A nanobody against the toxin CcdB

The starting design is a nanobody modelled against the toxin CcdB from Sphingomonadaceae, which it meets with all three CDRs and a little framework.

Starting nanobody: QVQLVEYGGGSVQAGGYLRLSCVASGSTSGINIMGWYRQAPGKERELVASISKDGGTNYADSVKGRFTISRDNAKNTVYLQMNSLKPEDTAVYYCAAFSTGEGYGFYWGQGTQVTVSS

Target: MARFDVIKTKSDALVVDCQSEFLEYLQTRFVIPLLPPDLEPKIAERLNPVFLIEGQNYVLYPQFSASIAVRELGPPVASLANQHSRIIDALDMLVSGF

In silico complex, binder last:
């Protein structure tokens, strides 16, 4: 499991694992959900960026982030590591407001 | 864990109306988003309407002005009022929910058939 892996939980949520590699010994991971387009209104493009994952568009929702037990996470289905700045920027917007 | 059960499907003539309901049970306190999807024979499943916990709604263009989604949080129930029905509204309608709390996950109902004849 690597930082910015896209993972499906046991309860069928698609999430991005944002946990720092320096804290991988913890029994939980900080995740941000990826939801289908149009299901929830976007607040802003920076807060709710769109990613293409295996040919389908998904929207990131930092406002629905959670800490999930490692045992609830499945194998990765994709990686967003090459787009980490967009994910961190969205989380920063949630935390700092700009 | 969240379970979703749809009610209210059936057959109706074009121009008619139906009201669908979807009751959520289980770990329901964390449900943030509920909605309706539909799938017609030979077509991909598409979003029809969604409603957030705070009442914000979204609709597919094809149903705007004809369909209304509403939510009763005390009953863990979402409704779809479908007016001015057309044959192209014929599909299996699925309830969906996204939960962030104890039942973190994305959940689907089993679906209910809606048939609109001309």
């Amino acid at each position: 499991m690597a930082r910015f892996d896209v993972i499906k939980t046991k309860s069928d949520a698609l999430v991005v694992d944002c946990q720092s590699e320096f804290l991988e010994y913890l029994q939980t991971r900080f995740v941000i959900p990826l939801l289908p387009p149009d299901l929830e209104p976007k607040i802003a493009e920076r807060l709710n960026p769109v990613f293409l994952i295996e040919g389908q568009n998904y929207v990131l929702y930092p406002q629905f982030s959670a800490s999930i037990a490692v045992r609830e996470l499945g194998p990765p289905v994709a990686s967003l590591a090459n787009q980490h700045s967009r994910i961190i920027d969205a989380l920063d917007m949630l935390v700092s407001g700009f | 864990q969240v379970q979703l059960v749809e009610y209210g499907g059936g057959s109706v003539q074009a121009g008619g109306y139906l009201r669908l309901s979807c009751v959520a049970s289980g770990s329901t306190s964390g449900i943030n988003i509920m909605g309706w999807y539909r799938q017609a024979p030979g077509k991909e499943r598409e979003l029809v309407a969604s409603i957030s916990k705070d009442g914000g709604t979204n609709y597919a263009d094809s149903v705007k002005g004809r369909f209304t989604i509403s939510r009763d949080n005390a009953k863990n129930t979402v409704y779809l009022q479908m007016n001015s029905l057309k044959p192209e509204d014929t599909a299996v309608y699925y309830c969906a929910a996204f939960s962030t709390g104890e039942g973190y996950g994305f959940y689907w109902g089993q679906g209910t058939q809606v048939t609109v004849s001309s």

Every structure and binding effect here comes from computation, not experiment. Numbering runs sequentially along each chain, without an antibody scheme.

The nanobody's I33, Y37, L47 and S50 gather around target L39, while S50 and N58 hydrogen-bond to the backbone of that target loop. Binder N32, I33, F98 and T100 surround target F64. Further along CDR3, Y104 lies against target A13, A66 and I68, and F106 pairs its backbone with that of target S11. Each mutant is made from, and compared with, the best design so far, called the parent sequence.

1. Our model estimates that N32Q+Y104F+F106Y boosts binding. Q32 still rests on target F64. F104 gives up the hydroxyl's bond to the F64 backbone, but adds packing on target V15 and P33, and its backbone bonds to target T9 and E72 instead of S11. Y106 keeps the backbone pairing and trades target P36 for D12 and A13, while binder Y107 gains a bond to S11. No single replacement can take the credit, and all three enter the parent sequence.

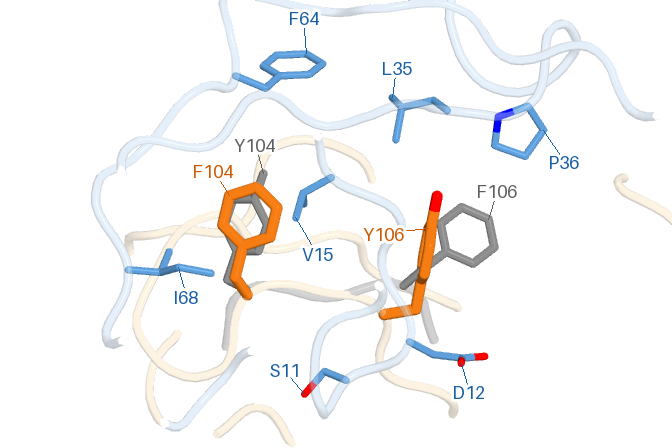
Y104F and F106Y, with old side chains gray, new ones orange, and target residues including S11, V15 and F64 blue. Throughout, dashed lines are the polar contacts of just the one model drawn; some don't hold up in repeat predictions, and the text doesn't count them.

2. The S50V+N58H mutant should bind far less avidly than the parent sequence, by prediction. H58 keeps the bond to the target D38 backbone and adds packing along that loop. Valine, however, cannot reproduce serine's bond to the target L39 backbone, and binder L47 loses L39 too. Extra packing seems a poor substitute for that small polar anchor.

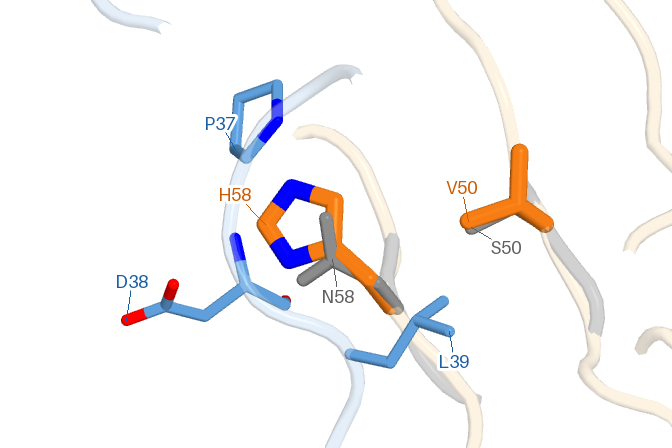
S50V and N58H beside target P37, D38 and L39, with the old binder laid onto the new pose.

3. Honestly, the G103V+Y106G mutant looks like a large step backward in the model. No reliable pose emerges, so we can only reason from the parent. Glycine removes the ring that lies on target D12, A13 and L39 and may loosen the backbone pairing, while valine adds bulk where G103 only grazes the target.

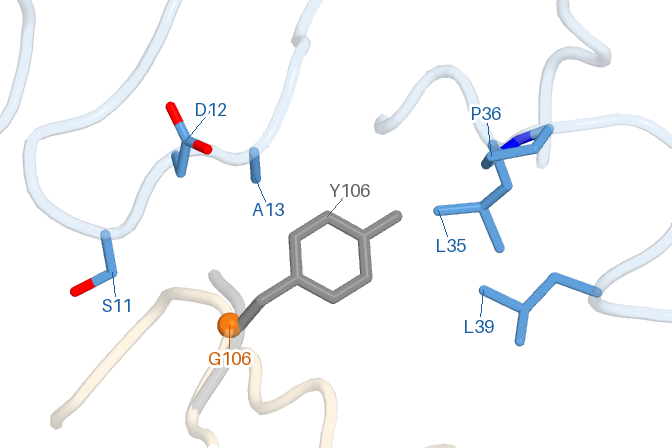
Y106G laid onto the earlier pose, near target S11, D12, A13 and L39.

4. What F98Y+F104Y+Y106N is predicted to do to binding is weaken it sharply. The model cannot settle on a placement. F98Y brings a hydroxyl toward the nonpolar target P33, L35 and F64, and Y106N removes an aromatic contact. Both are likelier culprits than tyrosine at 104, which the starting design accommodates.

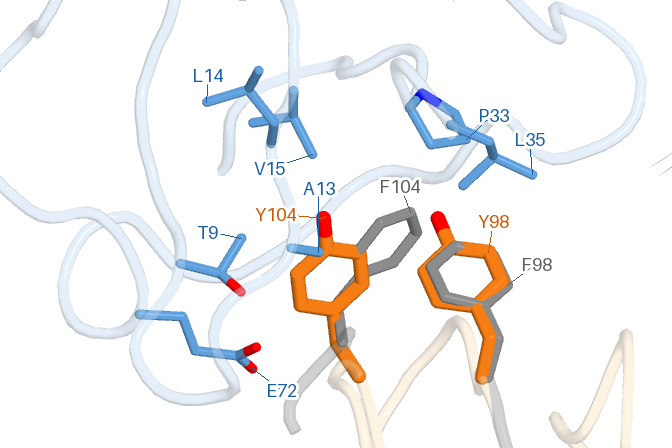
F98Y and F104Y laid onto the earlier pose, near target A13, V15, P33 and L35.

5. As far as predicted binding goes, S52H+F98R+E102Q is severely detrimental. The pose is uncertain. In the parent, S52 only brushes target E40 and E102 has no steady partner, so suspicion falls on F98R, which would put a charge against a hydrophobic patch.

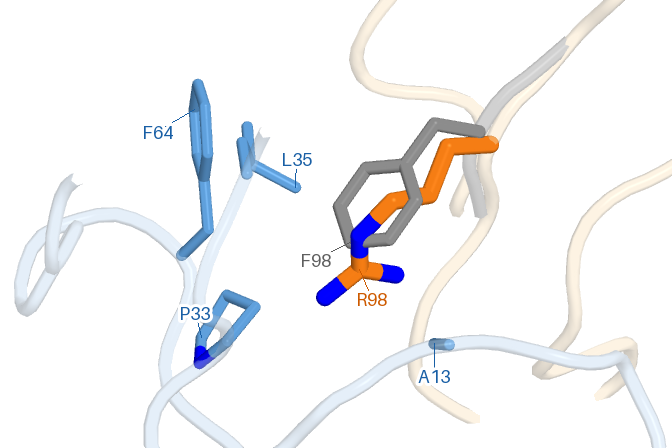
F98R laid onto the earlier pose, with target A13, P33, L35 and F64.

6. Our model estimates that F104L+G105K greatly diminishes binding. There is no dependable structure to inspect. Leucine may cover target A13, V15, P33, A66 and I68 less well than a ring does, and lysine may not fit where G105 passes close to target T9, S11 and A13.

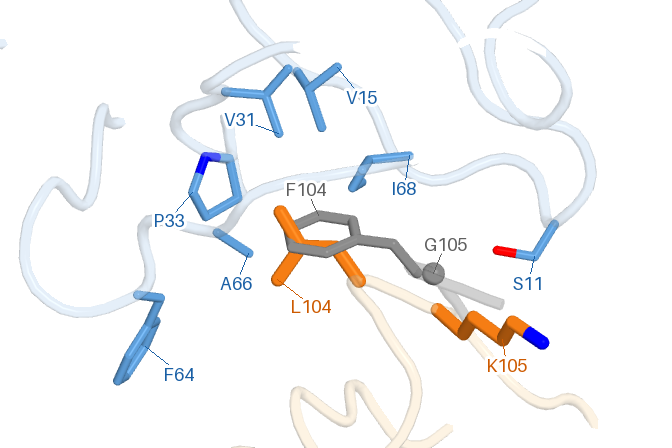
F104L and G105K among target residues including S11, V15, P33 and I68.

7. The N58Y+F98S mutant is expected to bind much less avidly than the parent sequence. Its placement is unresolved, but serine would leave most of the space against target P33, L35 and F64 empty. Tyrosine at 58 may also be too long to keep the bond to the target D38 backbone.

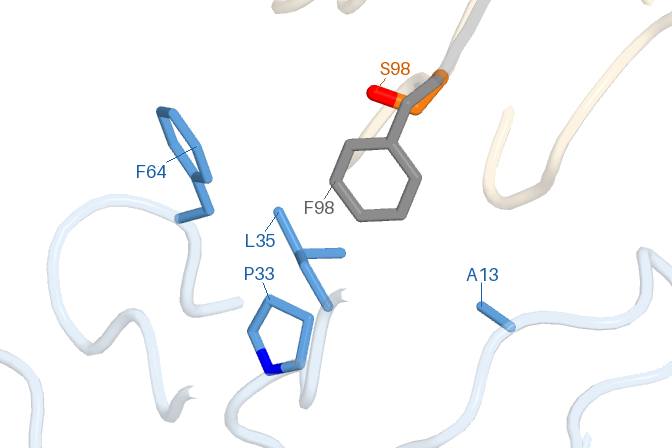
F98S laid onto the earlier pose, with target A13, P33, L35 and F64.

8. The I33F+S50L mutant looks, in the prediction, like a major step backward. F33 touches target L35 instead of L39, E40 and F64, and L50 leans on target D38 without serine's bond to L39. Binder Y106 also loses target A13 and L39, and the F104 backbone swaps target T9 for S11. The added bulk appears to shift the whole fit.

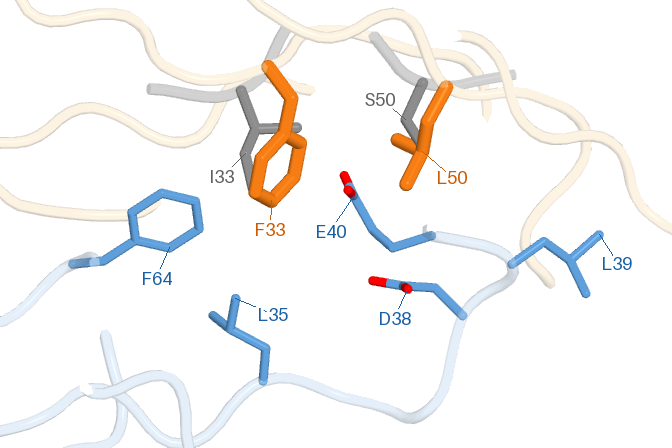
I33F and S50L with target L35, D38, L39, E40 and F64.

9. What I33L+E102F+G105P does to modelled binding is weaken it greatly. No pose can be trusted here. Leucine changes the shape presented to target L39, E40 and F64, and proline constrains the backbone between binder F104 and Y106, both of which use backbone hydrogen bonds. E102 has no steady contact to lose.

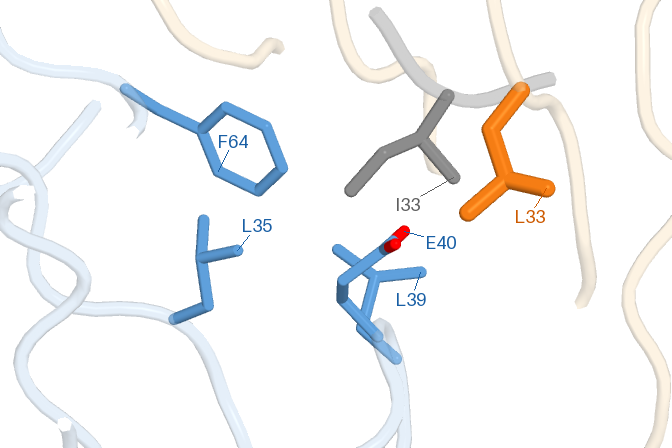
I33L with target L35, L39, E40 and F64.

10. For computed binding, I33L+G105P is strongly detrimental. The pose is again unresolved, so the loss does not require E102F. Proline could distort the CDR3 stretch beside target S11, but its effect cannot be separated from that of the altered branching at binder position 33.

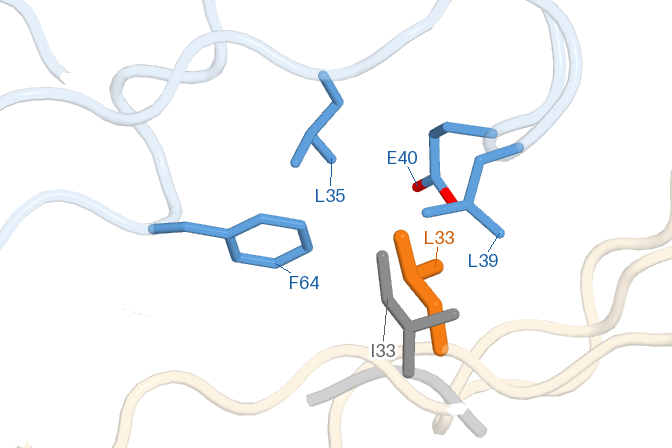
I33L beside target L35, L39, E40 and F64.

11. Our model estimates that I33V+S50N+G103S diminishes binding by a wide margin. The shorter V33 keeps target L39 but loses E40 and F64. N50 bonds to the backbone of target D38 instead of L39, and S103 finds no steady partner. Binder L47 and Y106 also shed packing, so polarity alone at 50 may not suffice to preserve the fit.

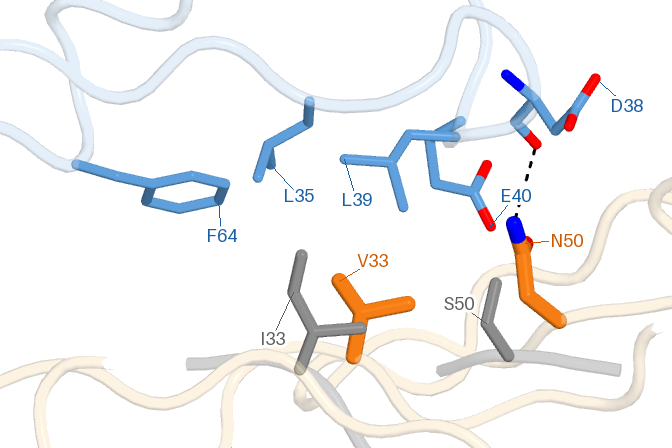
I33V and S50N with target L35, D38, L39, E40 and F64.

12. The S50F+S52G+G105S mutant should, by calculation, bind far less avidly than the parent sequence. It has no convincing placement. Phenylalanine cannot make the S50 bond to the target L39 backbone and probably crowds that loop. S52 and G105 make only glancing contacts, although exchanging serine and glycine could reshape their loops.

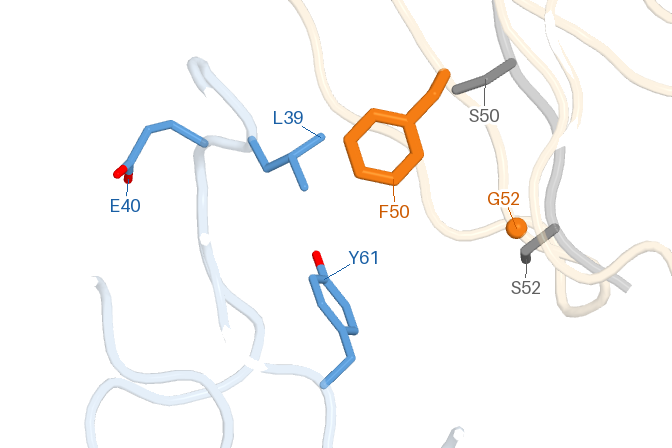
S50F and S52G near target L39, E40 and Y61.

13. Honestly, the modelled I33V+G103P+Y107S mutant looks like a step backward. V33 holds target L39 and E40, but both it and binder F98 lose target F64. S107 gives up tyrosine's hydrogen bond and packing with target S11, which P103 only skims. Either loss could contribute.

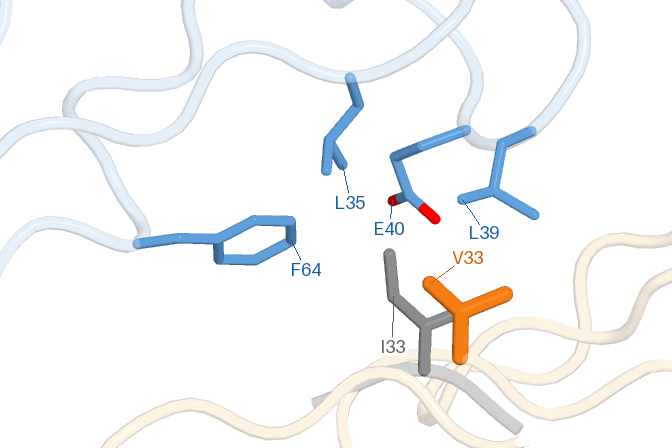
I33V with target L35, L39, E40 and F64.

14. What D54G+F104Y is predicted to do to binding is strengthen it. Y104 keeps phenylalanine's contacts and regains the hydrogen bond to the target F64 backbone. That is the natural explanation, although G54, which has no steady target contact, could help indirectly. Since the first mutant removed this hydroxyl, its gain may have come from its other replacements. Both changes join the parent sequence.

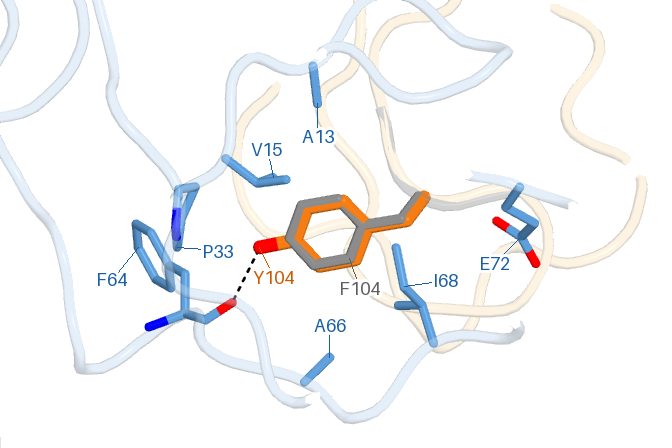
F104Y among target A13, V15, P33, F64, A66, I68 and E72.

15. As far as predicted binding goes, S52N+E102P is beneficial. Serine hardly reaches target E40, whereas the longer asparagine packs against it and offers an amide for hydrogen bonding. P102 makes no steady contact but may stiffen CDR3, and the backbone of neighbouring G103 now bonds to target S11. Binder L47 loses target D38. Both replacements are carried forward.

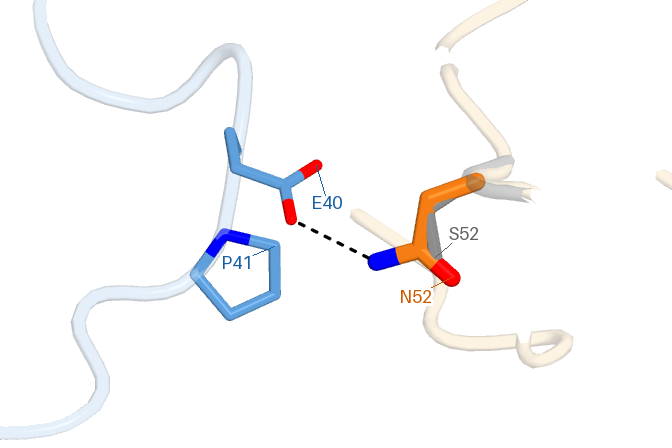
S52N beside target E40 and P41.

16. Our model estimates that I33P+N58S+T100S greatly diminishes binding. P33 and S100 keep their predecessors' partners, but the shorter S58 loses the bond to the target D38 backbone. Binder N52 also lets go of target E40, and G103 of target S11. New contacts from binder L47 and S50 apparently do not compensate.

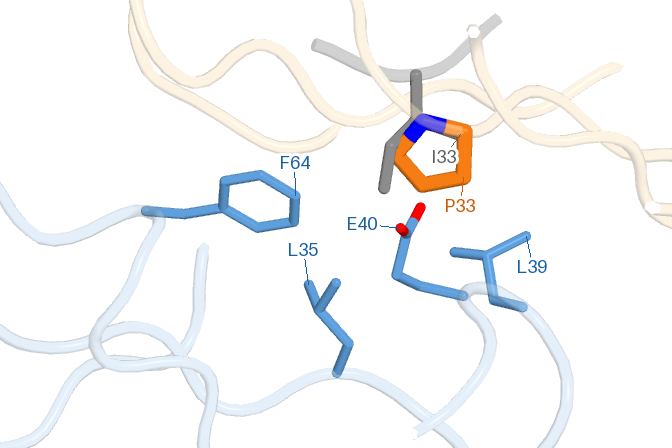
I33P with target L35, L39, E40 and F64.

The best design is mutant 15, which is predicted to bind far better than the start. It carries N32Q+S52N+D54G+E102P+F106Y, with position 104 back at tyrosine.

Final nanobody: QVQLVEYGGGSVQAGGYLRLSCVASGSTSGIQIMGWYRQAPGKERELVASINKGGGTNYADSVKGRFTISRDNAKNTVYLQMNSLKPEDTAVYYCAAFSTGPGYGYYWGQGTQVTVSS

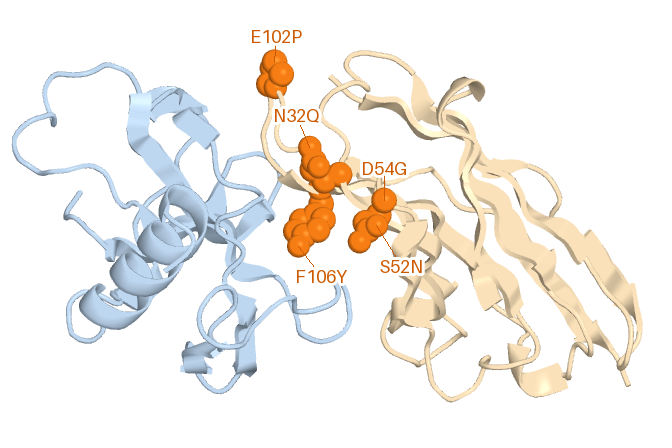
The final complex, with the target pale blue, the binder pale orange, and side chains that differ from the start as orange spheres.

Against this target, the predictions favor aromatic packing from CDR3. F98 covers target P33, L35 and F64. Y104 lies across target A13, V15, P33, A66 and I68 while bonding to the F64 backbone, and Y106 and Y107 hold target S11 through backbone and side chain respectively. Binder Q32 and T100 complete the packing around F64.

At the target's D38 to E40 loop, they favor isoleucine at binder position 33 and compact polar side chains of suitable reach: serine at 50 and asparagine at 52 and 58. G54 and P102 accompany gains without steady contacts of their own.

The predictions argue against enlarging S50, reshaping I33, replacing N58, F98 or G105, or removing the rings at 104, 106 and 107. All of these were changed in combination, so each preference remains an inference.